# Minibinder interface changes against a Nocardia pRiA4b Orf3-like protein

The target is the plasmid pRiA4b Orf3-like domain-containing protein from a Nocardia species.

Target sequence: MADMKPLSRRGPRRKRPVTFRLHASIVGTEPPLFRWLEVSSELFLNDLHEVIGASFGWVDRASHEFRCGPAFDDPTMERYICPEAVEDGDTAVPEEQVRLDELITTPGDTLFYLYDFADLWVHHMVLDEIKPRTAKMPRARCAGGMRDCPVDVYGGVAKY

Starting binder sequence: SDYDILEKLLMVIYQDPDTKIWNVFIRINDRKYRFSLGTTDEDEAYERAYEIAEELLEEDRRR

Modelled complex:
């Protein structure tokens, strides 16, 4: 019995790329703040970070982190960390080593993205649909959503 | 084509949820660019985004 480490949540990469349609919402917002994202399954998480920033309007002035697991606060969540965290001595997996399709494979699968460790904007991303890719599709598009980005709100979602 | 723009950069096309105007984010190496595409028509937005990407790649090639 492995009593010190949970099983890895990273699986095999797809042989052929597909488009993942993600519903990405900021936890705790009312009315909901969300975006629909269509992204290549072969994106690495550092690229997905850029997609999220563009789609929500984050100006990339804060640290971030991805988490994979059953719930944001679950201690068994796997963490995939930004370059700043690596430079600060964090030993979790660097995000640029992880491809999105290692983490989500089936509609209903989820991924979390944390923006700004002080304010902690939690993005809950759910895989809604898997679609074929065409040769001329950009690797990412955001085709809709709700509400403006809350960049100037101190205290995170509680103050929004 | 021998040249695939999408292999040389990260391009994200995104729509403002209120105005419905399309925008593009482009990263080439360490350089990041953001432009309004000035249209609510997704097909027109896509064509404009590709034109911008081609221009940026040409400028980057000259550096």
């Amino acid at each position: 019995m492995a009593d010190m480490k949970p099983l890895s949540r990273r699986g095999p990469r797809r042989k052929r790329p597909v488009t993942f349609r993600l519903h990405a919402s900021i936890v705790g917002t009312e009315p909901p703040l969300f975006r629909w994202l269509e992204v290549s399954s072969e994106l690495f998480l550092n690229d997905l970070h850029e997609v999220i920033g563009a789609s929500f309007g984050w100006v990339d002035r804060a640290s971030h982190e991805f988490r994979c697991g059953p719930a944001f606060d679950d201690p068994t969540m796997e963490r995939y960390i930004c370059p700043e965290a690596v430079e600060d001595g964090d030993t979790a997996v660097p995000e640029e080593q992880v491809r999105l399709d290692e983490l989500i494979t089936t509609p209903g699968d989820t991924l979390f993205y944390l923006y700004d460790f002080a304010d902690l904007w939690v993005h809950h991303m759910v895989l809604d649909e898997i679609k074929p890719r065409t040769a001329k599709m950009p690797r990412a598009r955001c085709a809709g959503g709700m509400r403006d980005c809350p960049v100037d709100v101190y205290g995170g979602v509680a103050k929004y | 084509s021998d040249y695939d723009i999408l292999e040389k950069l990260l391009m994200v096309i995104y729509q403002d949820p209120d105005t419905k105007i399309w925008n593009v984010f482009i990263r080439i190496n360490d350089r990041k660019y953001r432009f309004s595409l000035g249209t609510t028509d997704e097909d027109e937005a896509y064509e404009r985004a590709y034109e911008i990407a081609e221009e940026l790649l040409e400028e980057d090639r000259r550096r």

All structures here are computed models of the target–binder complex, and all binding outcomes are predictions rather than measurements.

## The first strand and its neighbors

The L6V/L10A/Y14F/Y50M mutant ranks far lower than the starting design, the initial parent sequence. In the parent, binder L6 rests on target P138, L10 on target D47 and E50, and Y14 on target A54 and C142, while Y50 hydrogen-bonds to the target K136 backbone. The mutant has no reliable modeled pose, so the loss cannot be traced to any one change.

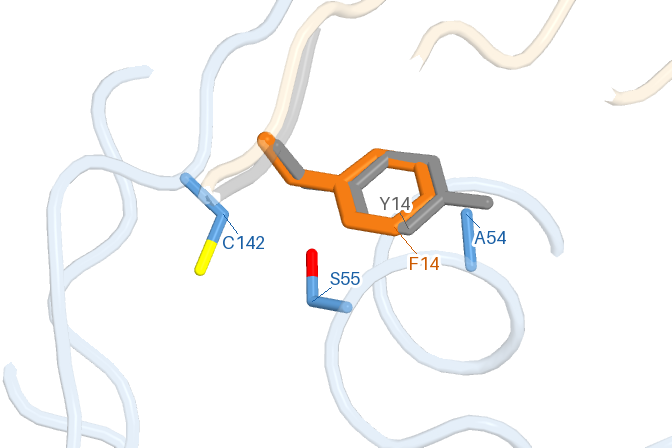
Y14F is overlaid on the parent pose near target A54, S55 and C142, with the old side chain gray, the new one orange and target residues blue. Only one of the repeated predictions is pictured each time, with dashes for its possible hydrogen bonds; the text follows the consensus of the predictions, so the two can differ.

Y14V/F25L/R27N/K32G is expected to reduce affinity. Binder V14 adds contact with target S55, but the other changes weaken the hold on target E50. L25 no longer reaches it, N27 offers a hydrogen bond in place of salt bridges to D47 and E50, and G32 makes no lasting contact. Backbone hydrogen bonds to target R139 and A140 also disappear.

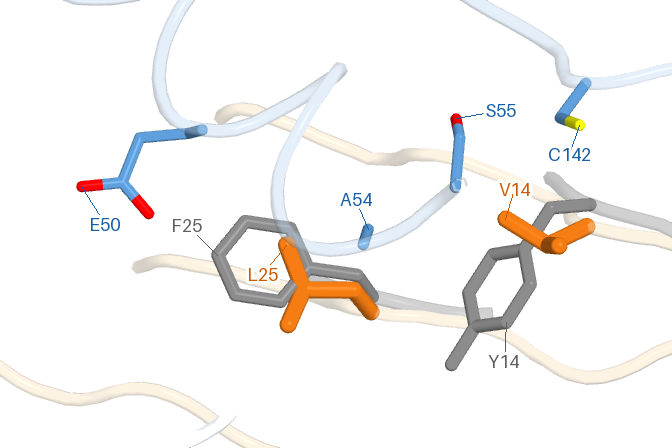
Y14V and F25L are shown with target E50, A54, S55 and C142.

F25N alone sharply reduces predicted binding. On the binder's second strand, F25 covers target E50 and A54, whereas N25 reaches only A54. Binder R27 also loses its salt bridge to E50, and binder Q15 its backbone bond to target C142. A small polar side chain is probably a poor substitute for the ring's broad packing surface.

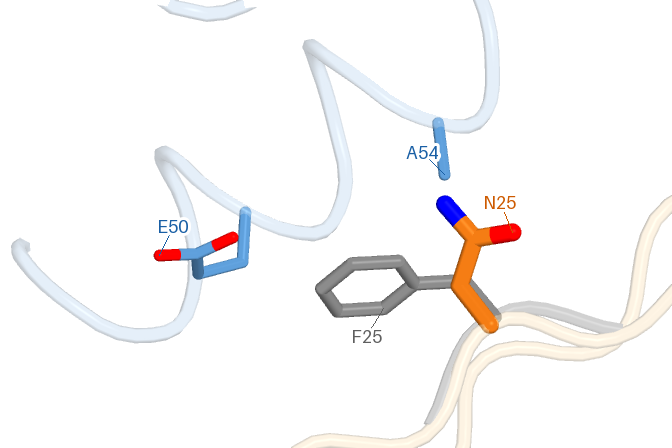
F25N is shown with target E50 and A54.

The L10N/V12F/I13E/Y14M mutant also ranks far lower. With much of the binder's first strand rewritten, the pose shifts. N10 lets go of target D47 and E50, F12 exchanges target V51 for R141, E13 loses the backbone bond to target A140, and M14 leaves target A54 for S55. The bulkier F12 may not fit the parent arrangement, though its effect is not isolated.

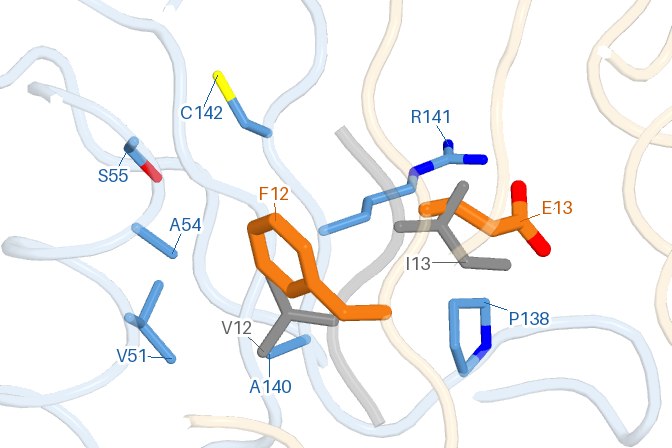
V12F and I13E are shown with target V51, A54, S55, P138 and A140–C142.

L9G/V12A/K32Q is expected to reduce affinity greatly. Binder G9 loses the backbone bond to target R139, and A12 keeps target A140 but falls short of V51 and A54. Binder Q32 forms hydrogen bonds to target E50 and R61 where lysine formed salt bridges to E50 and D60. Reduced packing, a more flexible loop and the lost charge could all contribute.

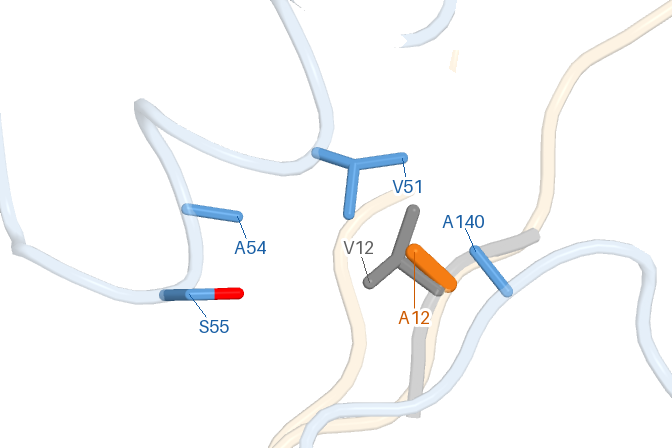
V12A is shown with target V51, A54, S55 and A140.

With Y14V alone, predicted binding is improved. Valine keeps target A54 and C142 and adds S55, while binder Q15 and W22 gain packing on target A143 and R141, respectively. A compact, β-branched residue favors strand geometry and may seat this segment more closely, offsetting lost polar contacts with target R139, E50 and D60. The earlier mutant containing V14 therefore probably suffers from its other changes. Y14V is carried into the parent sequence.

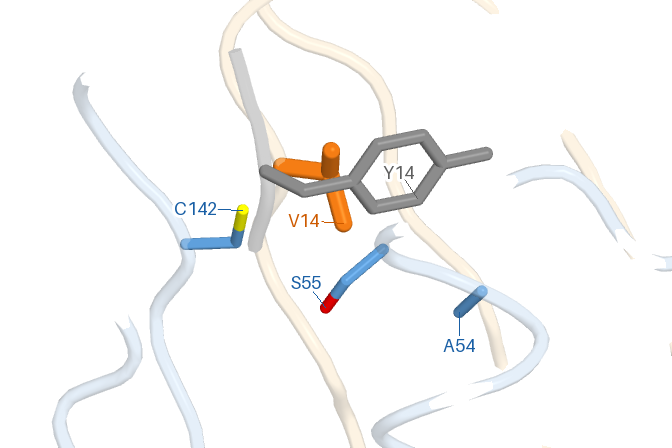
Y14V is shown with target A54, S55 and C142.

## Charged contacts and the flanking helices

K32R leaves predicted binding essentially unchanged, and the parent is retained. On the binder's third strand, either residue forms a salt bridge with target E50 while lying near the like-charged target R61. Binder R27 regains its bridge to E50, with no evident benefit.

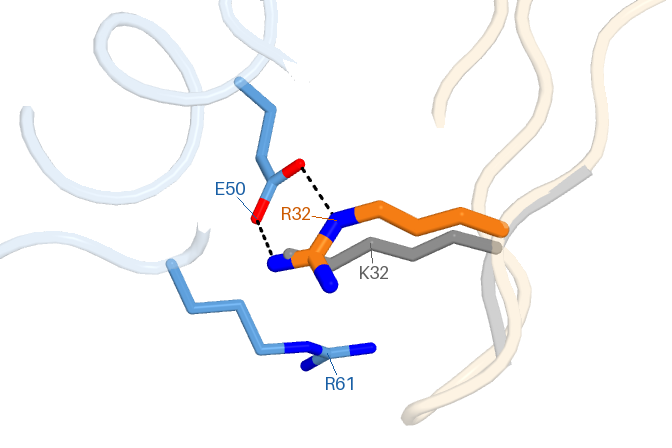
K32R is shown with target E50 and R61.

For L10Y/I13M/V14D/E42K, the ranking falls steeply. No dependable pose emerges, so any explanation rests on the parent's contacts. D14 would put a charge where valine packs against target A54, S55 and C142, and K42 would turn a salt bridge with target R141 into repulsion. The other changes alter binder residues that lie against target D47, E50 and P138.

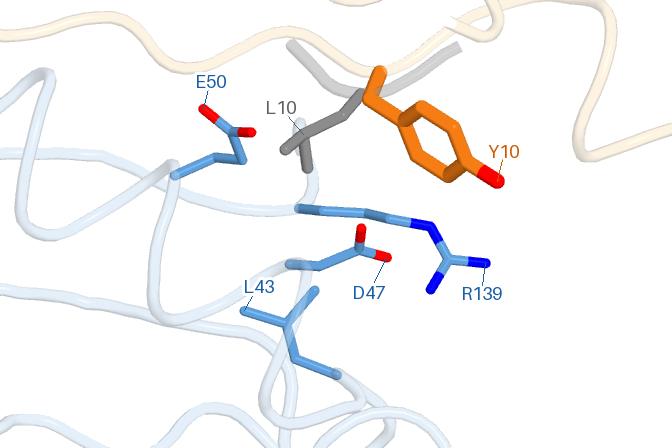
L10Y is overlaid on the parent pose near target L43, D47, E50 and R139.

The Y3A mutant ranks about level with the parent and is not adopted. Both residues, in the binder's first helix, touch target A135, which suggests that the aromatic ring is dispensable.

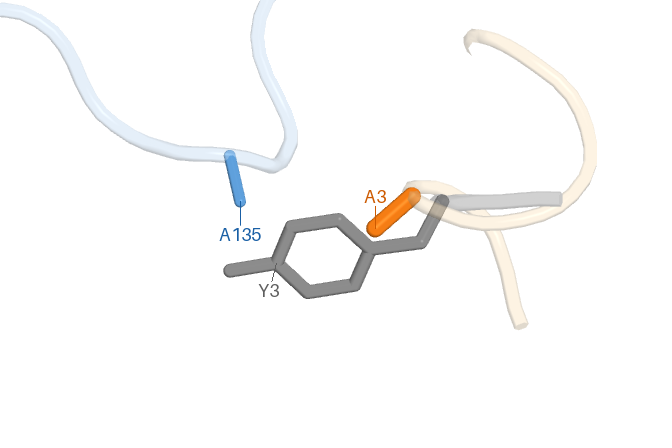
Y3A is shown with target A135.

Q15R likewise has no appreciable effect on predicted binding and is set aside. Binder R15 preserves the backbone pairing with target C142 and the packing on A143, and adds a hydrogen bond to the A143 backbone. The extra bond may only just repay the cost of desolvating and ordering a long, charged side chain.

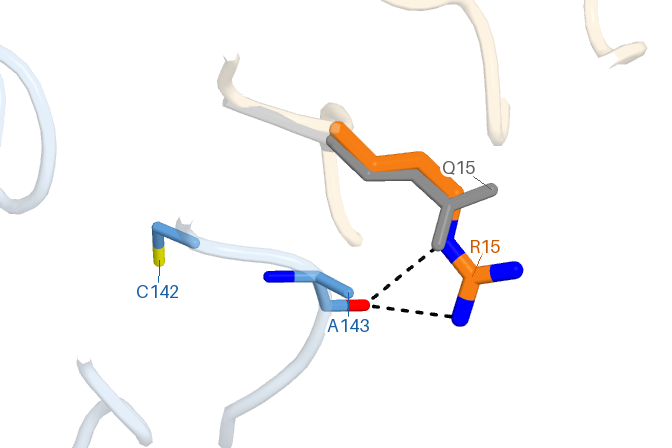
Q15R is shown with target C142 and A143.

## The loops and sheet along target residues 135–146

Y3A/L9V/P17L/K32R is expected to enhance affinity. Binder P17 only grazes target R35 and G145, whereas L17 lies against R35, G144, G145 and M146. Binder V9 makes only marginal contact with target R139. Because Y3A and K32R are each neutral alone, the wider nonpolar contact of L17 is the likeliest source of the gain, although it is not tested separately. All four changes enter the parent sequence.

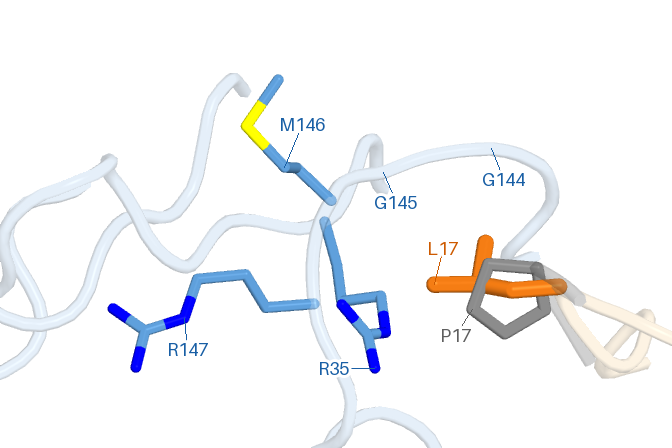
P17L is shown with target R35 and G144–R147.

Predicted binding is about the same with M11L, so the parent stands. Binder L11 packs on target P138 as methionine does and adds a backbone bond to target R139. Binder V12 and W22, however, lose contact with target A54 and A143, respectively, which may cancel the benefit.

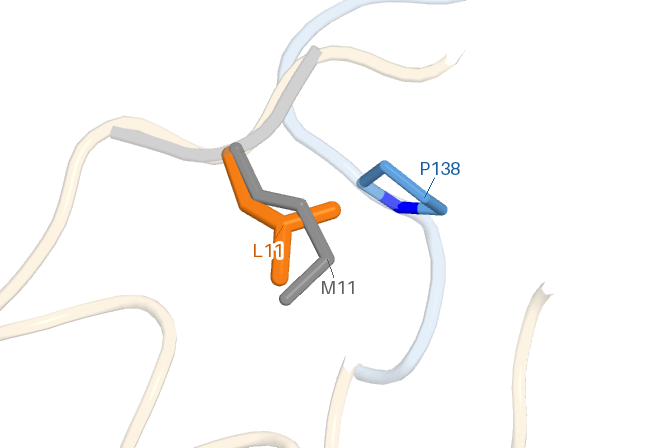
M11L is shown with target P138.

M11D/W22I/Y50N ranks far below the parent. Binder D11 gains hydrogen bonds to the backbone of target R139 and A140, and N50 keeps the bond to target K136. Yet I22 abandons the tryptophan's contacts with target R141 and A143, binder L6 leaves target K136 and P138, and binder Q15 loses its pairing with target C142. The new polar bonds apparently cannot make up for these losses.

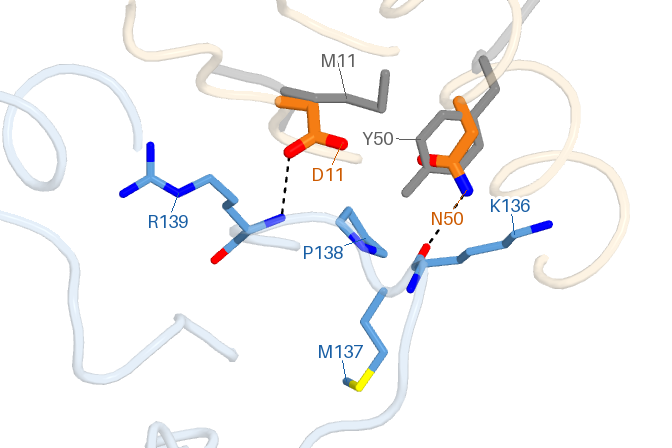
M11D and Y50N are shown with target K136–R139.

A large drop in affinity is predicted for A3R/E7W/L17F/R32H. Neither R3 nor W7 of the binder holds a contact with the target. Despite its size, F17 misses target M146, and H32 reduces the salt bridge with target E50 to a hydrogen bond. Packing by binder I13, Q15 and W22 is also disturbed, suggesting that the added bulk fits poorly overall.

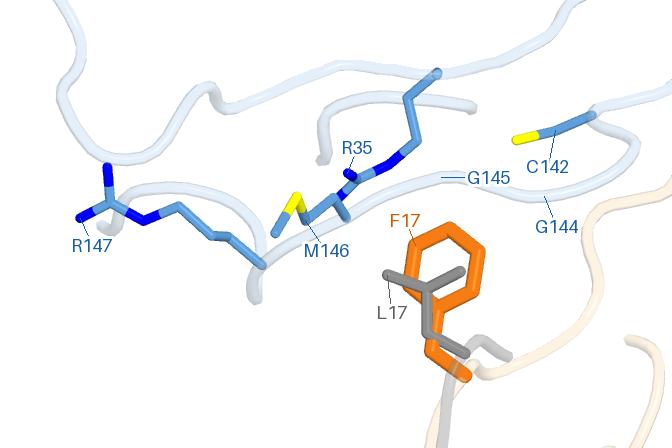
L17F is shown with target R35, C142 and G144–R147.

The M11L/R27K/N29K mutant ranks higher. Binder L11 again bonds to the target R139 backbone. Binder K27 keeps the packing and salt bridge with target E50 but gives up D47, and binder F25 regains contact with E50. Binder K29 has no persistent partner, though its charge may complement the target's acidic residues from a distance. Since M11L is neutral alone, the gain seems to need one or both lysines. This mutant becomes the parent sequence.

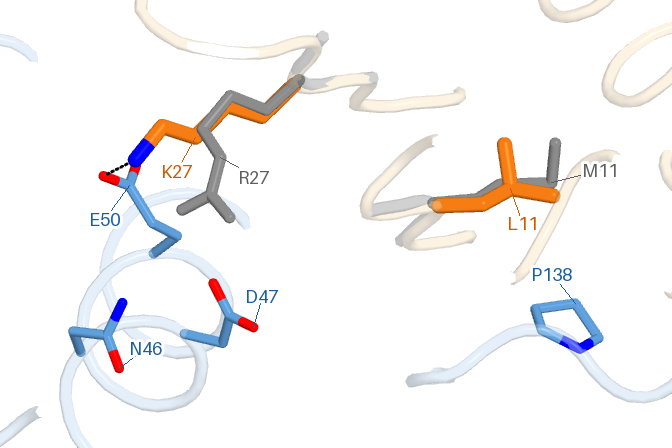
M11L and R27K are shown with target N46, D47, E50 and P138.

L11M/V14Y/L17P/K27R, which restores four starting residues, strongly reduces predicted binding. Binder M11 loses the backbone bond to target R139, Y14 loses target S55, and P17 loses target G144 and M146. Binder R27 recovers the salt bridge to target D47, but this does not compensate. The result supports the reverted changes as a group without separating their contributions.

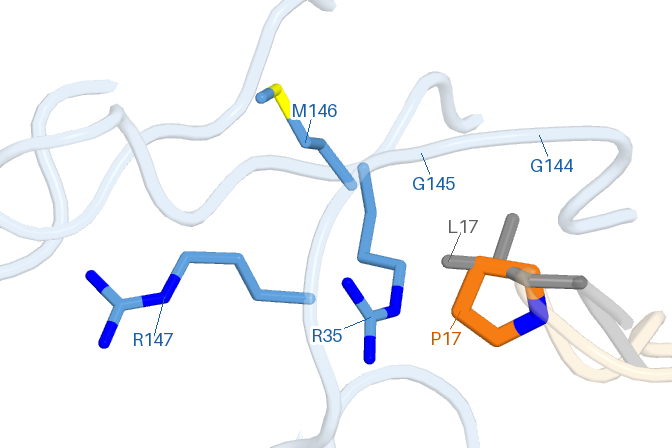
L17P is shown with target R35 and G144–R147.

## The N-terminal helix

D4E leaves the ranking effectively where it is and is not kept. Neither side chain at this binder position engages the target consistently, and the charge is conserved.

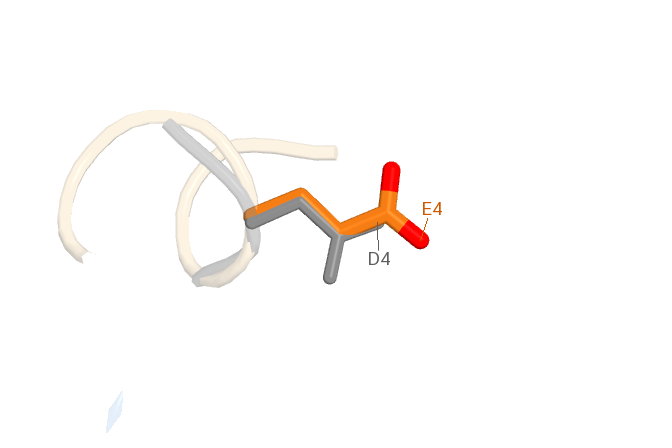
D4E is shown, with no target residue near enough to draw.

## The overall interface

The best design carries Y3A/L9V/M11L/Y14V/P17L/R27K/N29K/K32R. It ranks far higher than the starting design, and its interface is modeled with confidence.

Final binder sequence: SDADILEKVLLVIVQDLDTKIWNVFIKIKDRRYRFSLGTTDEDEAYERAYEIAEELLEEDRRR

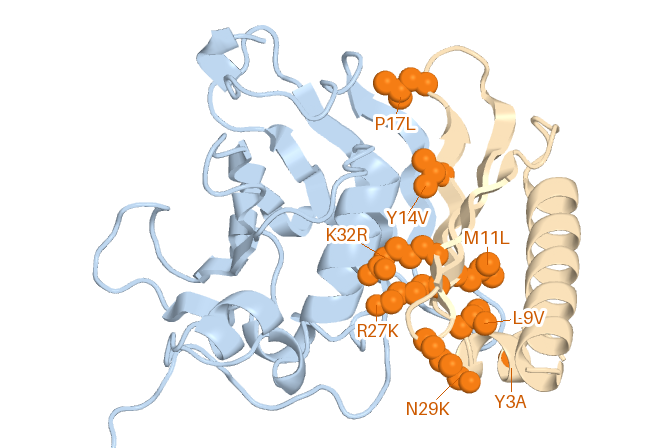
The final complex shows the target in pale blue, the binder in pale orange and the side chains that differ from the start as orange spheres.

The predictions favor a binder whose first strand pairs with the target backbone at R139, A140 and C142, through binder positions 11, 13 and 15. Nonpolar side chains support this pairing: leucine at 10 against target D47, E50 and R139, leucine or methionine at 11 against P138, and valine at 12 against A140. Valine at 14, facing target A54, S55 and C142, is the only change that improves predicted binding alone. Leucine at 17 appears to suit the target surface formed by R35 and G144–M146.

Around this strand, the models favor keeping binder F25 over target E50 and A54, and binder W22 over target R141 and A143. They also favor positive residues at binder positions 27 and 32 beside target E50, and binder E42 opposite target R141. Binder L6, Y46 and Y50 hold the target loop around K136 and P138, while positions 3, 4 and 15 tolerate the single changes tested.

The clearest thing to avoid is a small polar residue at binder position 25. On weaker evidence from combined changes, the predictions also disfavor shrinking or enlarging V12, placing a charge at 14, replacing W22 with a smaller residue, reversing the charge at 42 and removing positive charge near target E50. Extra hydrogen bonds alone bring no predicted gain in these mutants, so close packing along the paired strand appears to be the better guide.